# Designing a minibinder against a minor tail protein

The binder covers a surface of the minor tail protein where exposed β-strand edges offer backbone hydrogen bonds, with hydrophobic side chains between them and charged ones nearby.

Target sequence: MPVTYTDAHRNAAAMAIAGLGNRVGLYVGSTRVGTVYADTTWGAAVKITESSVDKAQTTGSKVTISVPGGTLANGSIIDHYGIHNGTTLLRRIPLPQSVVVNDGSQGFDIDVTPVLKFRGE

Starting minibinder, 75 residues: DEAKRLLQNSHDEFEIEIRIKSAPISIEYDAETDTVSASSDSPEAELSAKGDEIELRKGKRSLRVDLKLGKIFLN

Backbone model:
């Protein structure tokens, strides 16, 4: 950790990474849930401090992903969301609560508010 | 090379409002406050809460949160 970034530098870095992609999809492990998605709009980066570590945070607008009935087999577990550039997956992020679809014949909506943090070290 | 370094030094973290809407019932989990709320547009839906579990039922449909397991069950 030999480099100390300014707040402005961390904010700019966070926005650059957020700008790589804004499409949110859902995953069962590494398998995409159908072709459903929603596009978030990343907000301006702000300073946060967590456990005495200064970071930049950008928060995407809340988006709703609608999963039609019949998309998933009974018992499927949605345990990640993914950030994409269009159709290209950039990263998968674990959900804090996984979703067990006991009856896959029924549709549902899921809202996601994605957050990106950058500390620079 | 620089883009890879930036990605290795960043953390994606999400605050999620999980709103799951299945017919007239919904359960919302707010990761920022670690709280669960349940609602239905129907007065005949049944809400129960016991320990680490919250369930909203109407007819054959239900949404159940198990906070200990960290899972939401859709039926």
């Amino acid at each position: 950790m030999p480099v100390t970034y300014t707040d402005a530098h961390r904010n700019a870095a966070a926005m650059a990474i957020a700008g790589l992609g804004n499409r949110v999809g859902l995953y069962v492990g590494s398998t995409r849930v159908g072709t459903v998605y929603a596009d978030t709009t990343w907000g301006a980066a702000v300073k946060i401090t967590e456990s005495s570590v200064d970071k930049a945070q950008t928060t995407g607008s809340k988006v709703t992903i609608s999963v039609p009935g019949g998309t998933l087999a009974n018992g499927s577990i949605i345990d990640h969301y993914g950030i994409h550039n269009g159709t290209t997956l950039l990263r998968r992020i674990p959900l804090p609560q996984s979703v067990v679809v006991n009856d896959g014949s029924q549709g549902f909506d899921i809202d996601v508010t994605p957050v990106l943090k950058f500390r620079g070290e | 090379d620089e883009a890879k370094r930036l990605l290795q030094n960043s953390h994606d973290e999400f605050e999620i409002e999980i709103r799951i809407k299945s017919a007239p019932i919904s359960i919302e989990y707010d990761a920022e406050t670690d709280t669960v709320s349940a609602s239905s547009d129907s007065p005949e839906a049944e809400l129960s809460a016991k320990g680490d579990e919250i369930e909203l039922r109407k007819g054959k449909r239900s949404l159940r949160v198990d906070l200990k397991l960290g899972k939401i069950f859709l039926n």

Binder strand 1 pairs with the target around T113 to K117, and binder strand 7 pairs with target S98 to N102. All structures and binding outcomes here are computed predictions, not measurements. Each trial alters the current lead, the best design so far, beginning with the starting sequence.

Trial 1. Applied to this binder, I72→K is predicted to harm binding. The isoleucine rests against target Q97 while its backbone pairs with target S98 and V100. The lysine variant cannot be placed reliably, so its contacts are unknown; a flexible, charged side chain may support this pairing poorly.

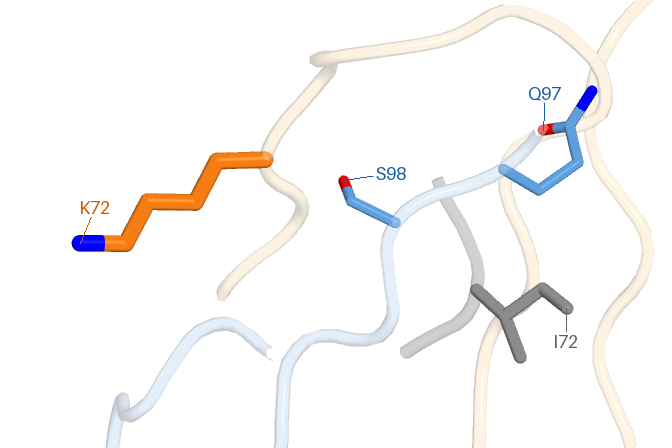
I72→K laid onto the earlier pose, with the old side chain gray, the new one orange, and target Q97 and S98 blue. Each close-up shows one of several predicted models, with close polar atoms joined by dashes; the text counts only contacts that most of the models share.

Trial 2. For E13→Y, predicted binding is essentially unchanged from the current lead. Tyrosine gives up the salt bridge to target K117 but adds packing against target V115 and a backbone hydrogen bond to target Y81. The gains and loss may cancel, and the swap is not kept.

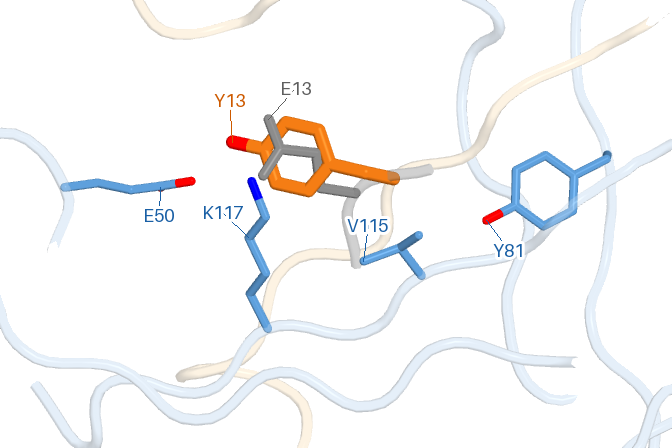
E13→Y beside target E50, Y81, V115 and K117.

Trial 3. Variant R19→L/I72→L has lower predicted affinity than the current lead. Beforehand, binder R19 only grazes target D109 and D111, while binder I72 lies against target Q97. No trustworthy pose emerges afterward, and neither swap can be blamed alone.

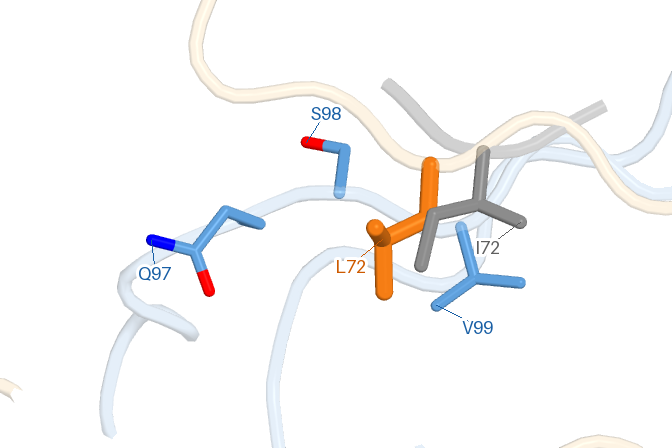
I72→L beside target Q97, S98 and V99.

Trial 4. Against the target, L74→R is expected to perform worse than the current lead. Leucine contacts target F108, a hydrophobic neighbor that plausibly suits a charged arginine poorly. The variant's placement is too uncertain to confirm this.

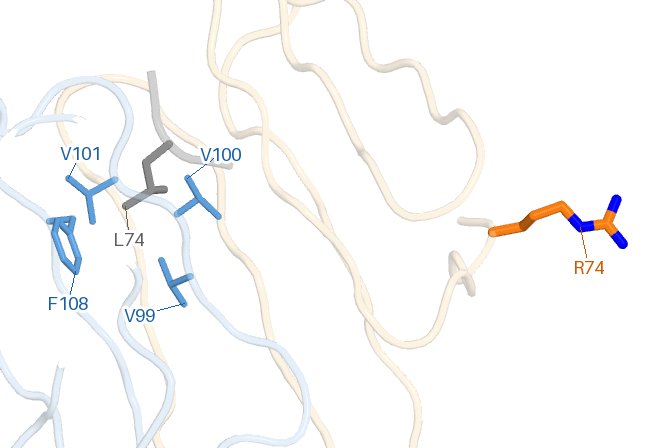
L74→R laid onto the earlier pose, with target V99, V100, V101 and F108.

Trial 5. Here R19→V is examined, and modeled binding is largely unaffected. Valine packs and pairs with target D111, which arginine only brushed. The pose also slides: binder H11 now pairs with target R119 instead of K117, and binder E13 with target K117 instead of V115. The starting design remains the current lead.

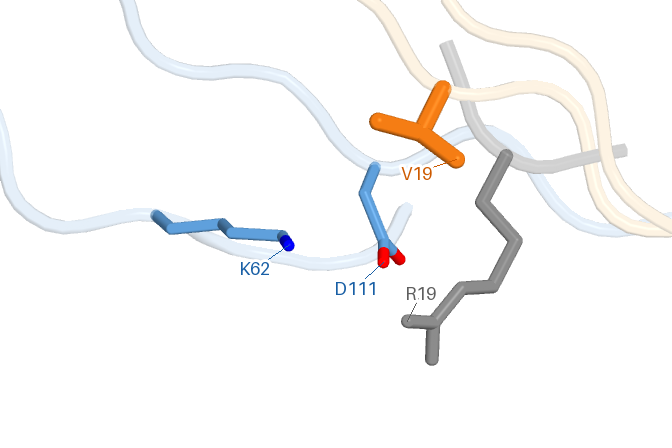
R19→V beside target K62 and D111.

Trial 6. H11→F is predicted to be about equivalent to the current lead. The backbone still pairs with target K117, and the new ring leans on that residue without evident benefit, suggesting that the backbone matters more here. Histidine stays.

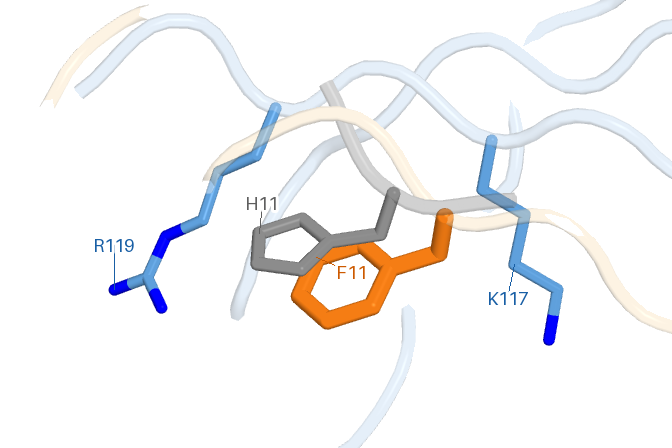
H11→F beside target K117 and R119.

Trial 7. Applied together, E15→K/L74→I are predicted to benefit binding greatly, and the variant becomes the current lead. Lysine retains glutamate's backbone pairing with target T113. Isoleucine retains leucine's pairing and its contact with target F108, and also reaches target V99 and V101. Elsewhere, binder K21 gains a salt bridge to target D109. A β-branched side chain may fill the hydrophobic patch better, and the charge reversal may help too, but the two effects are not separated.

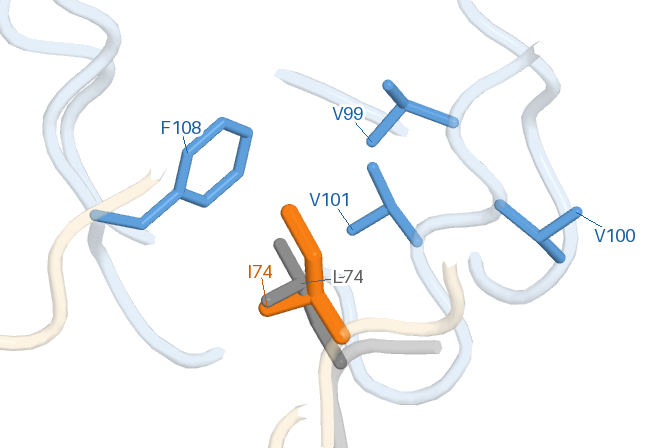
L74→I beside target V99, V100, V101 and F108.

Trial 8. For D12→Y, the binding prediction is little changed. Tyrosine still touches target R91 and I93 and extends to target W42, I83 and L116, but forfeits aspartate's salt bridge to target R91. Broader packing may only repay that loss, and aspartate stays.

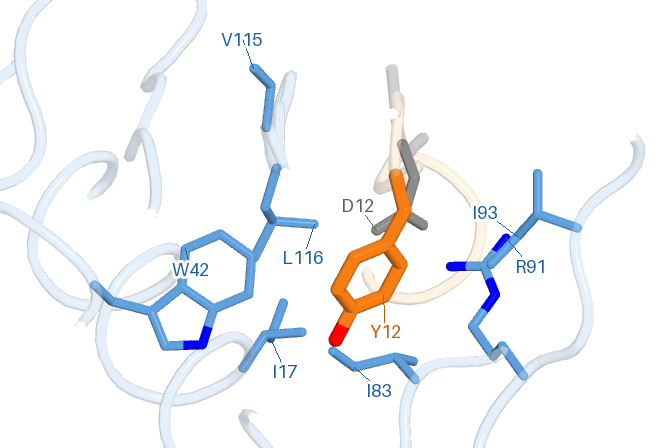
D12→Y among target W42, I83, R91, I93 and L116.

Trial 9. Variant K15→D/R19→T has far lower computed affinity than the current lead. In that lead, binder R19 forms salt bridges with target D109 and D111 and a hydrogen bond with target T64; threonine makes only a backbone pairing with target D111. The pose shifts, and binder position 15 pairs with target V115 instead of T113. Losing positive charge along this acidic stretch may be responsible, though the swaps are not separated.

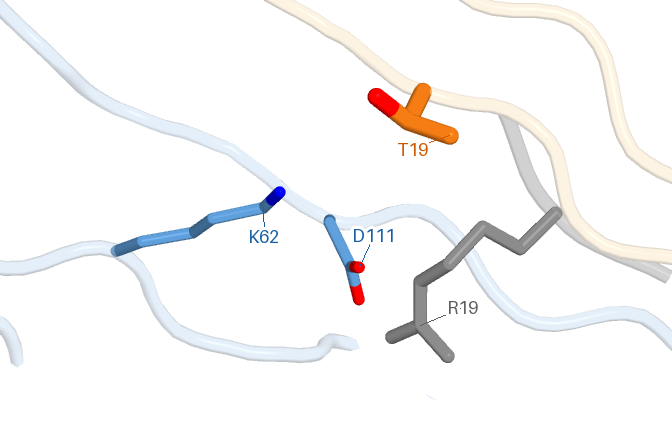
R19→T beside target K62 and D111, with the old binder laid onto the new pose.

Trial 10. Against the target, R61→S is predicted to perform worse than the current lead. Arginine, on binder strand 6, lies along target Q106 and hydrogen-bonds to the backbone of target G107. Serine bonds to target Q106 instead, and is probably too short to replace both interactions.

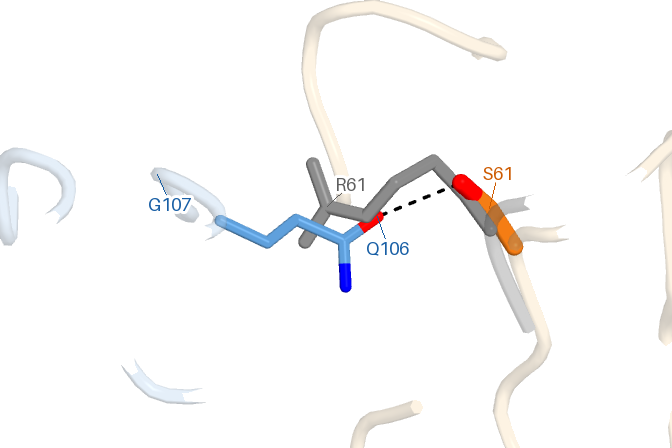
R61→S beside target Q106 and G107.

Trial 11. Here R61→L is examined, and predicted binding is diminished. Leucine preserves packing against target Q106, but its side chain cannot hydrogen-bond to target G107. Taken with serine, this suggests that the position needs both reach and a polar tip, so arginine stays.

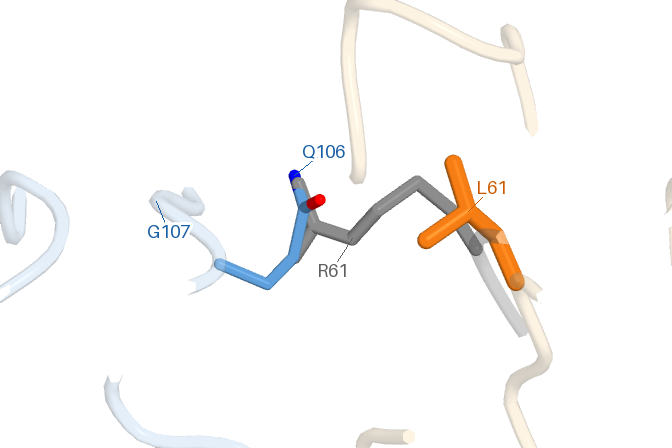
R61→L beside target Q106 and G107.

Trial 12. R5→K comes out about equivalent to the current lead in modeled binding. Neither residue, on binder helix 1, makes lasting contact with the target, and both are positive, which probably explains the tie. The swap is dropped.

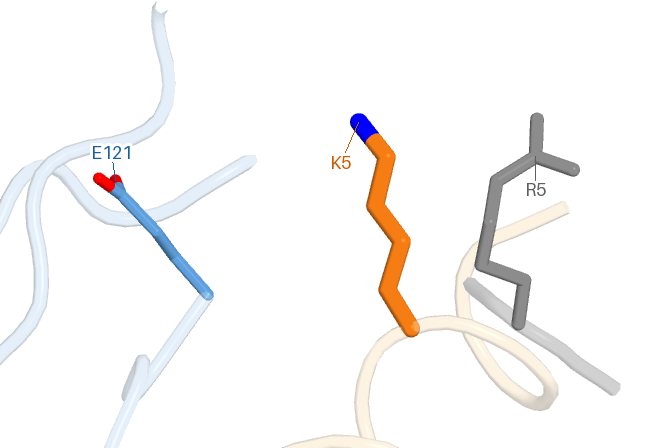
R5→K and target E121, with the old binder laid onto the new pose.

Trial 13. Applied to this binder, F73→L is predicted to be neutral. Phenylalanine on strand 7 rests on target V100, whereas leucine scarcely reaches it. That contact seems to contribute little, or new packing elsewhere compensates. Phenylalanine stays.

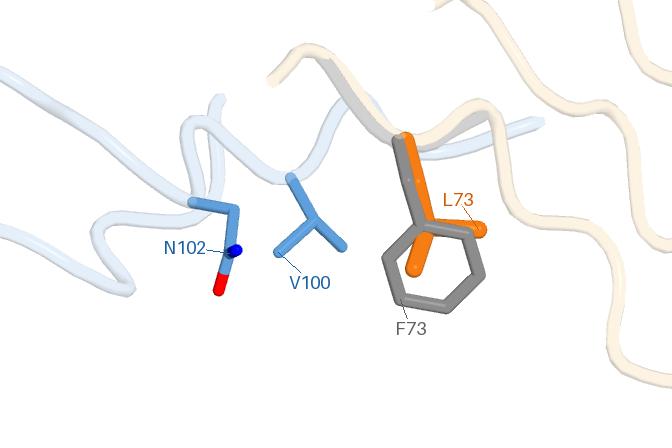
F73→L beside target V100 and N102.

Trial 14. For E17→W, predicted binding is weakened relative to the current lead. Glutamate forms a salt bridge with target K62, despite sitting near the like-charged target D111. Tryptophan lies against both and preserves the backbone pairing, but apparently cannot make up for the lost charge pair.

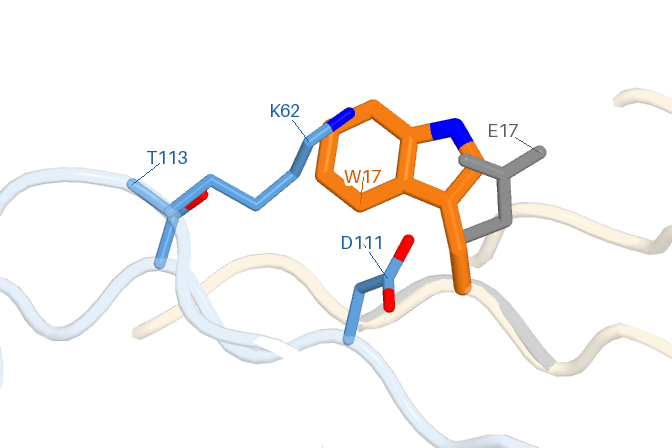
E17→W beside target K62, D111 and T113.

Trial 15. Variant E13→T has higher predicted affinity and becomes the current lead. Threonine keeps the backbone bonds to target Y81 and V115, trading the packing and salt bridge with target K117 for packing against target V115. Tyrosine also reached that valine in the starting design, without benefit, so threonine's advantage may lie in its compact, strand-favoring shape.

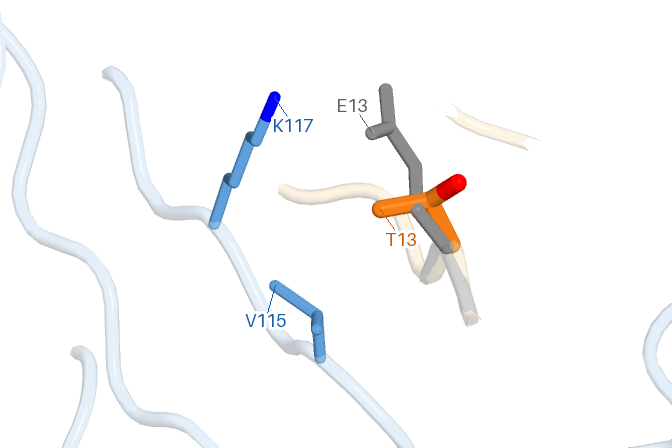
E13→T beside target V115 and K117.

Trial 16. Against the target, I16→M is expected to perform on par with the current lead. Isoleucine contacts target V112, while methionine reaches target L95 and I110 instead. This looks like an even exchange of hydrophobic contacts, and isoleucine stays.

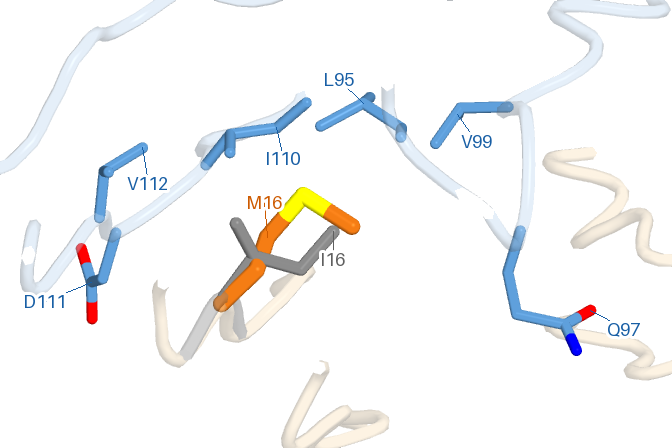
I16→M among target L95, V99, I110 and V112.

Trial 17. Here F14→V is examined, and predicted binding is enhanced, making this the current lead. Valine retains phenylalanine's contacts with target Y81 and P96 but loses target I93 and L95. Meanwhile, binder K15 settles against target T113, and binder A31 against target P96. The smaller, β-branched residue may let its surroundings fit more closely.

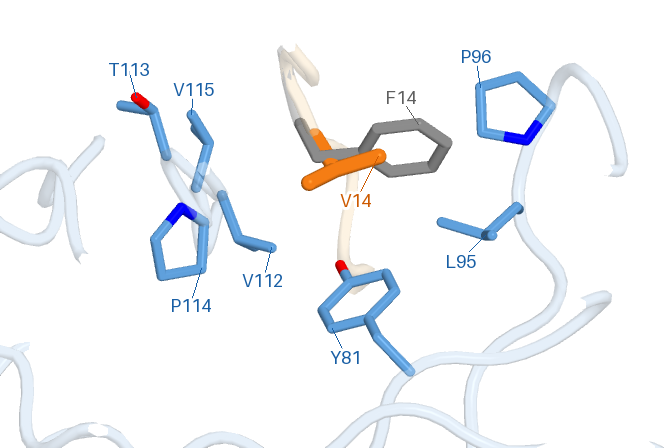
F14→V among target Y81, L95, P96 and T113.

Trial 18. K15→D/I16→M is predicted to bind more weakly than the current lead. Aspartate keeps the backbone pairing with target T113 but loses lysine's packing there. Methionine engages target L95 and Q97, which isoleucine now only skims. Since I16→M alone was neutral, aspartate is the likelier cause, although that comparison preceded F14→V.

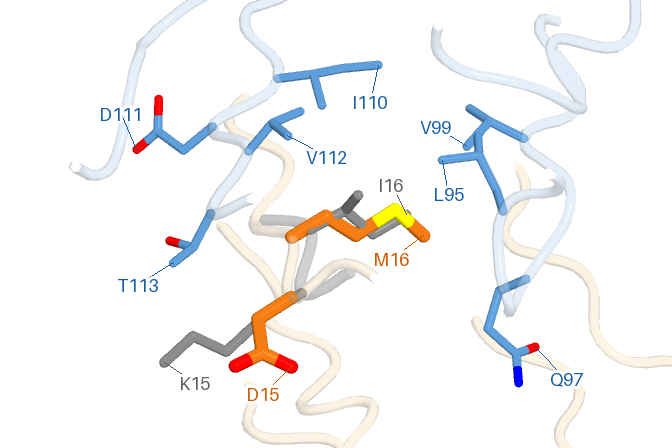
K15→D/I16→M among target L95, Q97, D111 and T113.

The best design overall comes from trial 17. It carries E13→T/F14→V/E15→K/L74→I, has a confidently modeled interface, and is predicted to bind far better than the start.

Final sequence: DEAKRLLQNSHDTVKIEIRIKSAPISIEYDAETDTVSASSDSPEAELSAKGDEIELRKGKRSLRVDLKLGKIFIN

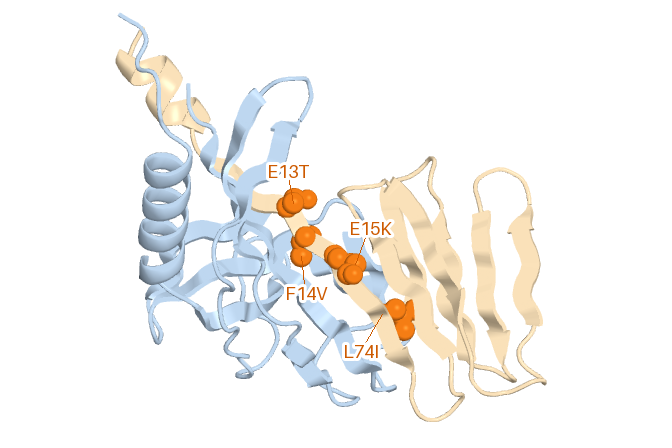
The final complex, with the target pale blue, the binder pale orange, and side chains that differ from the start as orange spheres.

The predictions favor a binder that pairs strands 1 and 7 with the target's strand edges and supports them with compact, β-branched side chains. These include binder T13 against target V115, binder V14 against target Y81 and P96, and binder I72 against target Q97. Binder I74, against target V99 and F108, fits this pattern, although it shares its credit with binder K15.

Around that core, the predictions favor glutamate at binder position 17, facing target K62, and a long hydrogen-bond donor at binder position 61, reaching target G107. Binder R19 and K21 complement target D109, though valine at binder position 19 was tolerated in the starting design. The models argue against positive charge at binder positions 72 and 74, and probably against an acid at binder position 15. Extra bulk is no shortcut: new aromatic side chains at binder positions 11, 12, 13 and 17 all add packing, yet none improves predicted binding.